The starting design is a 93-residue helical minibinder modelled against a YprB ribonuclease H-like domain-containing protein from Ignavibacteria. All structures and binding effects here come from computation rather than measurement.

Target: MTQPLTTEVFYDIETQRSAEEVGGWGNIHLMLVSVAVSWSEEDGYRHWEEPATPPLLEYLTRYDRIISFNGDGFDSRVLSHYGDTSSLTKKSFDVLTDLKRRLGHRLSLESIAQATLGVGKSADGLQAIRWWKEGRIDLITEYCQRDVEVLMKIVGFGRNKGFINFQDKFGTEKTVPVEW

Starting design: MTYKQKMIKELNKIFDEVEKVKDKKEKEEIFKKYGFGSSNYNDLGITPSDLLNAKTKKEFLDLVKMLYGFEGKDEEDKKLSKKAIKLFDVLKR

The two are predicted to dock like this:
């Protein structure tokens, strides 16, 4: 018999406040969640607003593997405001962490998406904060879900092909092998 | 030239340009010139203002590590760290 498949969930969050508003990048835990989006094969997309952040933490940790882009460096720190993140960190598969280990430098999600999938980004995290201040939860949710979708496609590509493409900071197109 | 050698060269250029100006807004424009305000490179939203507002060497170095994505372990990383610390000292003059 084959072994059971590892259960997994993808997620991304957006914040209410910028690093400047909270006194610097040492205070990520004060930036607060505006919207989070998750995806799993079992449940599909789910949308979470800030009051649902403690249930979101509990939900993510039900999965064997919790997939993010820079969740180790950012999202988990934002989430630490709302509860214990030790289980989240233990089960984390952070695509950026993996790629930084392989390359010795960071990439943006956009540079991978453009080079690997041929798609661009429509916004950034500071735009999502402006939408928060305007009360445009709908736009934040669309943006956050798009980032989860892009991440899922990048992971799918890397699993299928054994590599991903990116453009580095200096404009050079490159390929990096992955074992996802 | 390796990717990290290009980073070192970039930090040296930033240092040289920042050393010649005292106005914070001019320093911010120098960082923008080298792409540190670009969403294509910096999807975290770390801004030139964040770099200039860093209060300690550790805080500044951590931001540069986040932006470039190096860990500080190998010899090129140590060179990058040293250059970043020297840049911090000039920024606080």
């Amino acid at each position: 018999m084959t072994q059971p498949l590892t259960t997994e969930v993808f997620y991304d969050i957006e914040t209410q406040r910028s690093a400047e508003e909270v006194g610097g990048w040492g205070n990520i835990h004060l930036m607060l969640v505006s919207v989070a989006v998750s995806w799993s094969e079992e449940d599909g997309y789910r949308h979470w607003e800030e009051p649902a952040t403690p249930p979101l933490l509990e939900y993510l940790t039900r999965y064997d593997r919790i997939i993010s882009f820079n969740g180790d460096g950012f999202d988990s720190r934002v989430l630490s405001h709302y509860g214990d993140t030790s289980s989240l960190t233990k089960k984390s598969f952070d695509v950026l962490t993996d790629l930084k280990r392989r390359l010795g430098h960071r990439l943006s999600l956009e540079s991978i998406a453009q080079a690997t999938l041929g798609v661009g980004k429509s916004a950034d995290g500071l735009q999502a904060i402006r939408w928060w201040k305007e009360g445009r939860i709908d736009l934040i949710t669309e943006y956050c879900q798009r980032d989860v979708e892009v991440l899922m496609k990048i992971v799918g590509f890397g699993r299928n092909k054994g590599f991903i493409n990116f453009q580095d900071k200096f404009g050079t197109e490159k390929t990096v092998p992955v074992e996802w | 030239m390796t990717y990290k050698q290009k980073m070192i060269k970039e930090l040296n250029k930033i240092f040289d340009e920042v050393e010649k100006v005292k106005d914070k807004k001019e320093k911010e424009e120098i960082f923008k010139k080298y792409g540190f305000g670009s969403s294509n490179y910096n999807d975290l939203g770390i801004t030139p203002s964040d770099l200039l507002n860093a209060k300690t060497k550790k805080e500044f170095l951590d931001l540069v590590k986040m932006l470039y994505g190096f860990e500080g372990k190998d010899e090129e990383d140590k060179k990058l760290s040293k250059k970043a610390i020297k840049l911090f000292d000039v920024l606080k003059r």

The binder's first helix lies against target H105, K169 and F170. Its central loop runs past target R106, S108 and E110, while L44, I46, D50, L63 and M66 gather around target W25.

## Design 1

Binder N40 hydrogen-bonds to target S108 through backbone and rests on E110, G45 grazes target W25 and L126, and D50 hydrogen-bonds to W25. Is N40M+G45N+D50E expected to keep, gain or lose binding?

It is likely to gain binding, and becomes the best design so far. M40 adds packing against target S111, Q114 and Q167, N45 rests on L126, and E50 reaches E20 while still bonding to W25. The longer methionine may bury more surface, though any of these mutations could contribute.

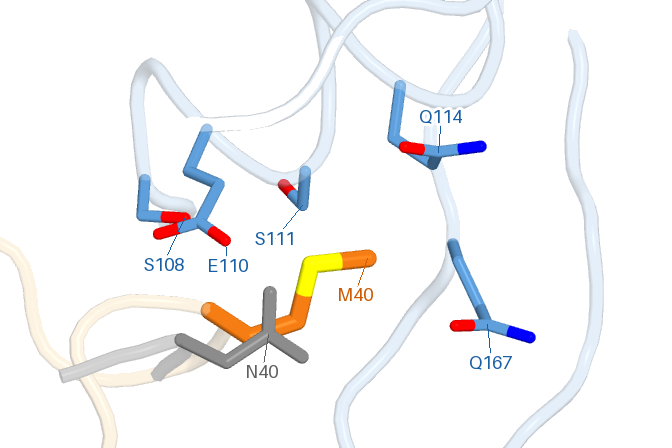
N40M beside target S108, E110, S111, Q114 and Q167, with the old side chain gray, the new one orange and target residues blue. Only one of the repeated predictions is pictured each time, with dashes for its possible hydrogen bonds; a bond that most other predictions lack is treated as absent in the text.

## Design 2

Binder F36 brushes target K169, and L63 brushes target W25. Does F36N+L63E hold the target more tightly?

Seemingly not; its predicted grip is far looser, and no reliable pose emerges. Such light contacts hardly explain this. Both mutations replace hydrophobic side chains with polar ones, which might unsettle the binder's own core.

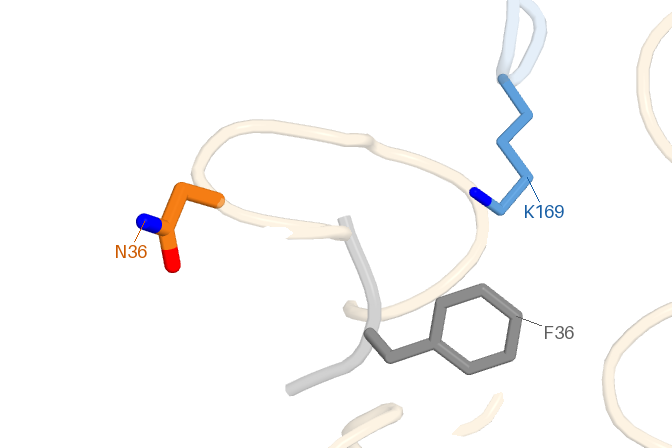
F36N near target K169, overlaid on the earlier design's pose.

## Design 3

Binder E50 touches target E20 and bonds to W25, while Y68 lies against target K169. How does E50L+Y68G alter the interaction?

The predicted interaction is diminished. L50 only skims the patch around target W25, and G68 leaves K169. Leucine cannot accept tryptophan's hydrogen bond and glycine has no ring to pack, so either loss could matter.

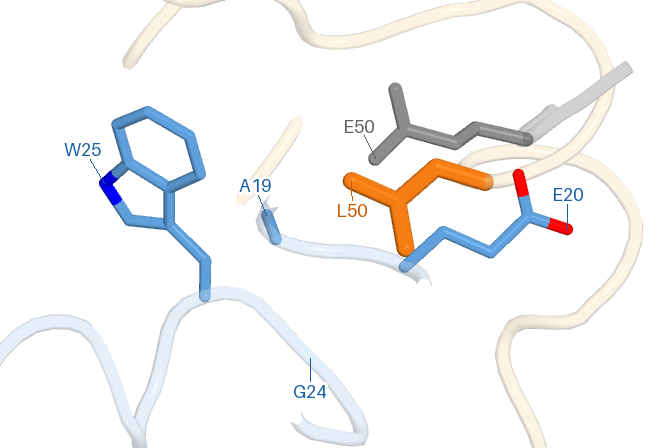
E50L with target A19, E20, G24 and W25.

## Design 4

Binder E10 forms a salt bridge with target K169 and touches F170; G69 sits lightly against target G104, H105 and R106. How does E10D+G69S rate for binding?

Very harmful, by prediction, with no dependable pose. The shorter aspartate may struggle to reach the lysine, or position 69 may need glycine's small size and backbone freedom.

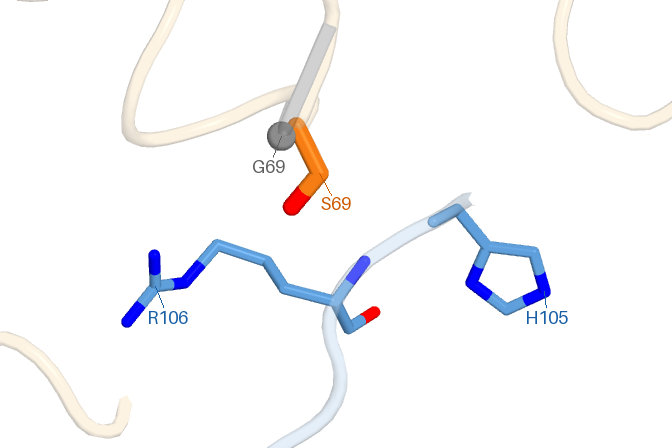
G69S near target H105 and R106, overlaid on the earlier design's pose.

## Design 5

Binder M7 rests on target F170, S39 bonds to target S108 and E110, and M40 spans E110, S111, Q114 and Q167. Should M7Q+S39P+M40N keep, gain or lose binding?

It is predicted to lose a great deal. The pose shifts, Q7 leaves target F170, and P39 lacks the E110 bond. N40 makes new hydrogen bonds to target S111 and D168, but these apparently cannot offset the disruption.

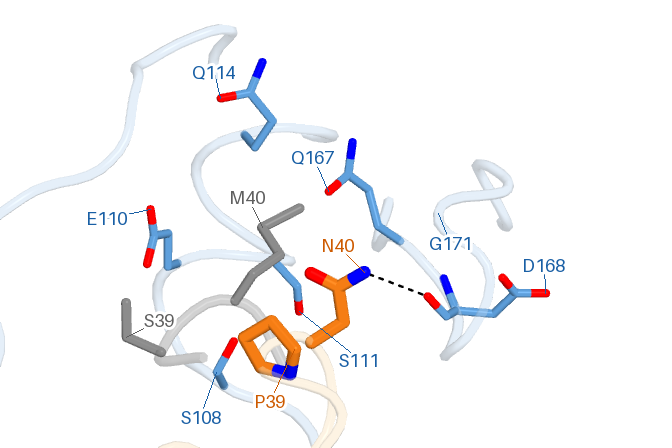
M40N and S39P with target S108, E110, S111, Q114, Q167, D168 and G171.

## Design 6

Binder Y3 packs against target H105, D168 and F170 and bonds to the K169 backbone, while Y68 leans on K169. Is the grip of Y3F+Y68R any tighter?

Seemingly not; the modelled grip loosens sharply. F3 still packs but has no hydroxyl for the hydrogen bond. R68 bonds backbone to backbone with target R106, yet brings positive charge near K169. The missing bond, the repulsion or both may be responsible.

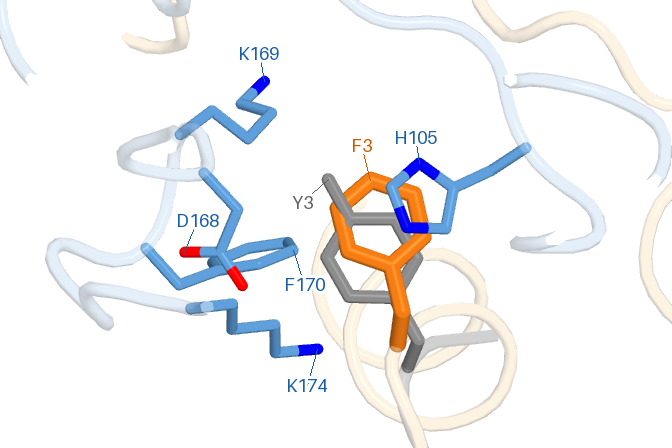
Y3F with target H105, D168, K169, F170 and K174.

## Design 7

Neither L52 in the binder's third helix nor E71 in a loop steadily touches the target. What does L52V+E71D do to the interaction?

The predicted interaction is enhanced, making this the best design so far and the basis for what follows. Neither new residue holds a contact, so the effect is presumably indirect. Binder F36 now packs against target K169 and Y68 bonds backbone to backbone with R106, although binder N53 loses a bond to target E20.

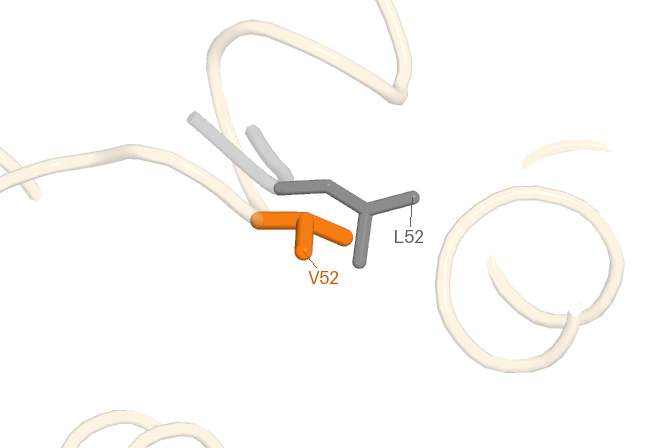
L52V, with no target residue close enough to draw.

## Design 8

Binder G35 barely meets target K169, and S49 barely meets target E20. How would you rate G35Q+S49R?

Most likely harmful to binding. Q35 gains a backbone hydrogen bond to target K169, and R49 a salt bridge with E20. However, binder F36, S39 and M40 lose their contacts with target K169, E110 and Q114, respectively. Replacing glycine may reshape the loop, costing more than the new bonds return.

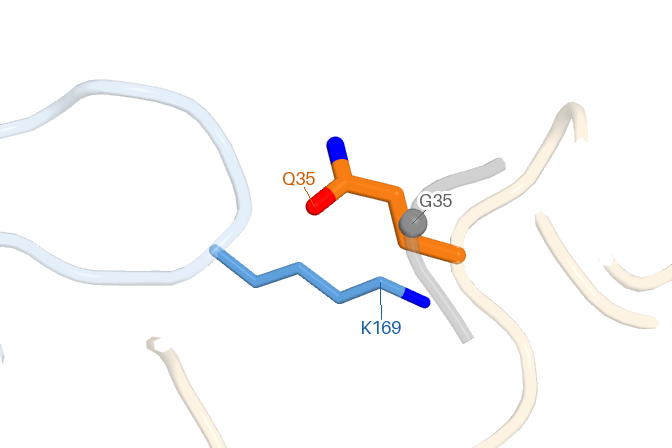
G35Q beside target K169.

## Design 9

Binder D43 forms a salt bridge with target R106 and touches S108, while G69 grazes target K100 and G104 to R106. Would D43L+G69L keep, gain or lose binding?

A heavy loss is predicted, and the model finds no convincing pose. Leucine cannot pair with arginine's charge. Still, design 4 also replaced G69 and lost its pose, so the salt bridge may not be the whole explanation.

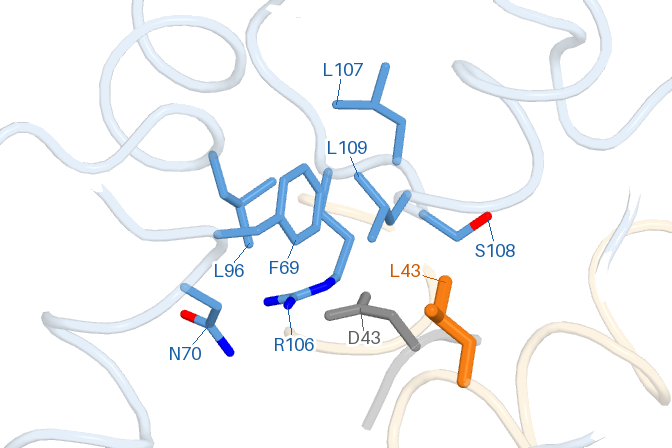
D43L overlaid on the earlier design's pose, with target F69, N70, L96, R106, L107, S108 and L109.

## Design 10

Binder K6 lies on target F170, and S39 hydrogen-bonds to target E110. Does K6Y+S39I hold on more firmly?

Apparently not; the predicted hold is much weaker. The pose shifts, with Y6 meeting target G104, H105 and K169 while binder Y3 loses D168, K169 and F170. I39 touches target E110 but has no hydroxyl to offer it. Added bulk at either site might displace the binder.

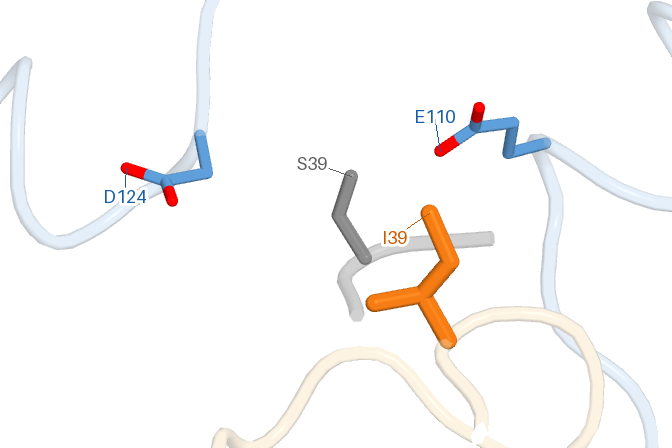
S39I with target E110 and D124.

## Design 11

Binder S39 bonds to target E110, and L44 packs against target W25 and R106. How does S39V+L44G change the interaction?

It is diminished in the prediction. V39 touches target D124 instead of bonding to E110, and G44 has no lasting contact. The loop probably misses the serine's hydroxyl, the leucine's hydrophobic cover, or both.

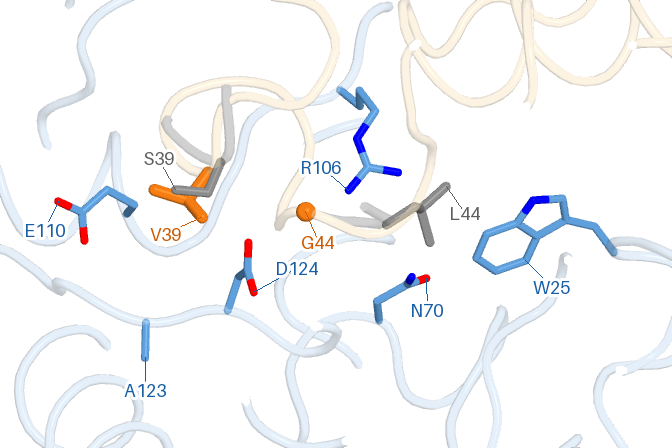
S39V and L44G with target W25, N70, R106, E110, A123 and D124.

## Design 12

Binder S39 bonds to target E110, E50 bonds to target W25 while sitting near the like-charged E20, and F70 has no stable contact. How does S39R+E50L+F70N rate?

Harmful to binding, most likely. R39 forms a salt bridge with target E110 and reaches K121, A123 and D124, while binder N70 stays clear. L50 removes the charge conflict but also the W25 bond, and binder Y68 loses its bond to target R106. These losses, or the missing phenylalanine, may outweigh the new salt bridge.

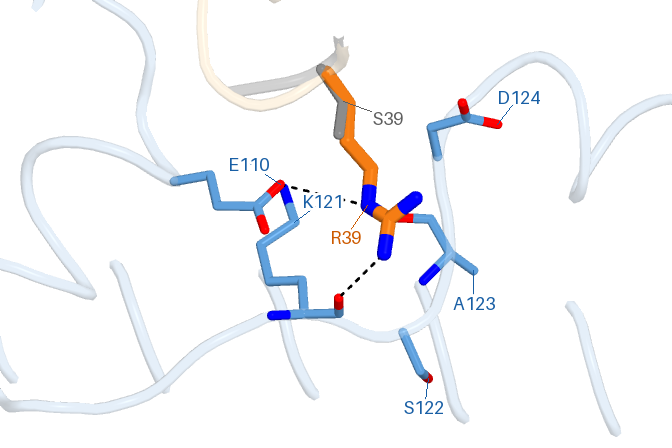
S39R with target E110, K121, S122, A123 and D124.

## Design 13

Binder L44 covers target W25 and R106, and L67 just reaches R106. Is L44K+L67A expected to keep, gain or lose binding?

It is likely to lose binding. K44 still packs against target W25 but puts positive charge beside R106. A67 loses touch, and binder Y68 drops its R106 bond. Together with design 11, this suggests that position 44 suits an uncharged, hydrophobic side chain, though neither design isolates it.

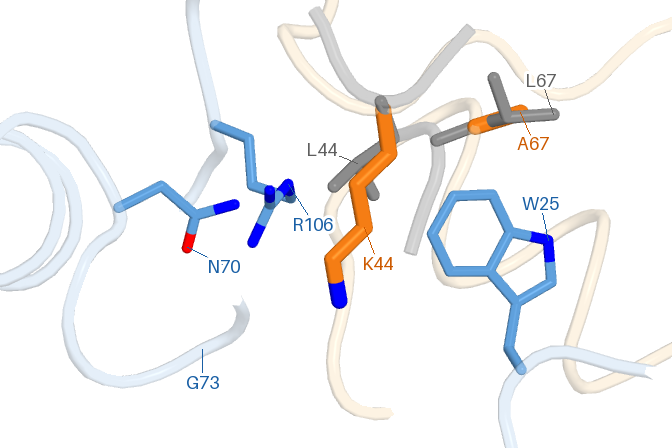
L44K and L67A with target W25, N70, G73 and R106.

## Design 14

Binder S39 bonds to target E110, M40 bonds to target S108 through backbone and packs across E110, S111, Q114 and Q167, and E50 meets target E20 and W25. Does S39N+M40P+E50D grip more tightly?

Seemingly not; its computed grip is far weaker. N39 merely touches target E110, and P40 trades the methionine's contacts for K169, while D50 keeps the W25 bond. Proline's rigid backbone, which cannot donate a hydrogen bond, is a plausible contributor.

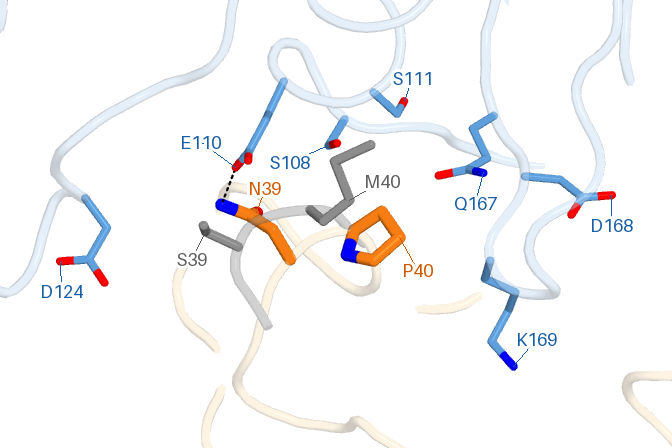
M40P and S39N with target S108, E110, S111, D124, Q167, D168 and K169.

## Design 15

Binder K6 rests on target F170, E50 contacts target E20 and W25, and L67 skims target R106. What effect has K6E+E50D+L67A on the interaction?

The modelled interaction is diminished. E6 stays on target F170, D50 bonds to W25 but no longer reaches E20, and A67 still skims R106. Binder F36 leaves target K169, as in design 13, which also carried L67A. These modest contact changes do not clearly explain the loss.

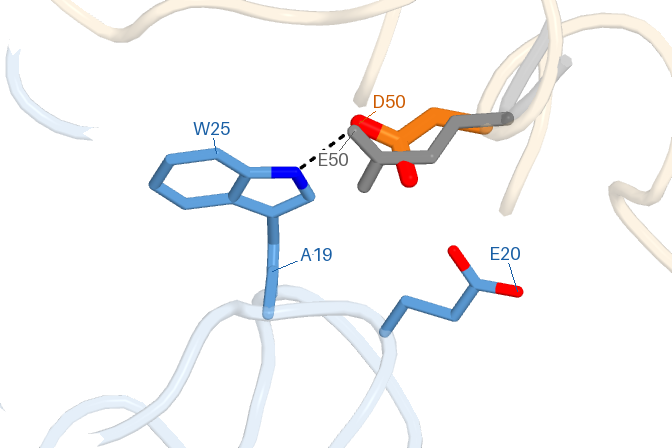
E50D with target A19, E20 and W25.

## Design 16

Binder M40 spreads over target E110, S111, Q114 and Q167, and E50 bonds to target W25. How would you rate M40K+E50A?

Harmful, according to the prediction. K40 has backbone bonds to target S108 and E110 but gives up S111, Q114 and Q167, while A50 loses steady contact. A positive charge near E110 apparently does not make up for the lost packing and tryptophan bond.

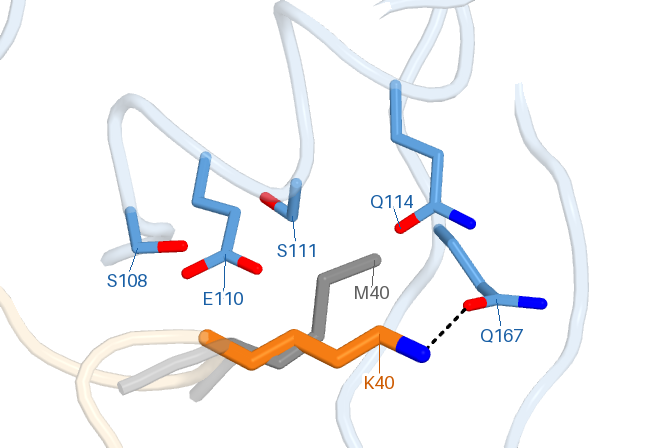
M40K with target S108, E110, S111, Q114 and Q167.

## Design 17

Binder M7 packs against target F170, while E29 in the second helix has no steady target contact. Should M7L+E29K keep, gain or lose binding?

It is likely to keep it, and the best design so far stands. L7 still rests on target F170 and K29 stays away. Binder Y3 and F36 lose contacts with target K169, while E10 adds packing there. Leucine seems an adequate hydrophobic substitute for methionine.

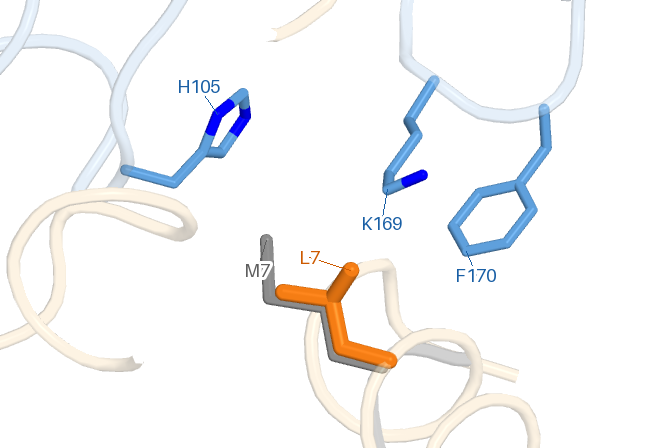
M7L with target H105, K169 and F170.

## The final design

Design 7 is the best overall. It carries N40M+G45N+D50E+L52V+E71D and is predicted to bind better than the start, with a confidently modelled interface.

Final sequence: MTYKQKMIKELNKIFDEVEKVKDKKEKEEIFKKYGFGSSMYNDLNITPSELVNAKTKKEFLDLVKMLYGFDGKDEEDKKLSKKAIKLFDVLKR

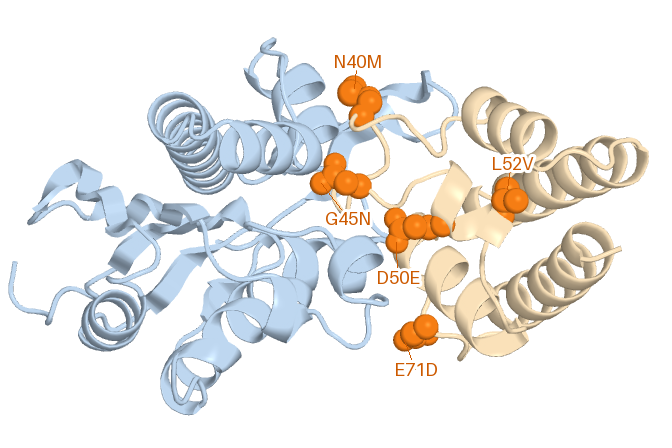
The final complex, with the target pale blue, the binder pale orange and side chains that differ from the start as orange spheres.

## What the target wants

Because mutations came in groups, single-position preferences are inferences. Around target K169 and F170, the predictions favor aromatic binder residues at 3, 36 and 68, glutamate at 10 to pair with the lysine, and methionine or leucine at 7.

In the binder's central loop, they favor a small hydrogen-bonding serine at 39 for target E110, a long uncharged methionine at 40 reaching Q114 and Q167, and aspartate at 43 opposite R106. Target W25 appears to suit hydrophobic cover from binder L44, I46 and M66, plus a hydrogen bond from position 50, where glutamate fares best despite nearby target E20.

The predictions argue against proline at binder 39 or 40, positive charge at 44 or 68, replacing G35 or G69, and swapping F36, L63 or L67 for polar or smaller residues. They also disfavor new salt bridges that come at the expense of existing contacts.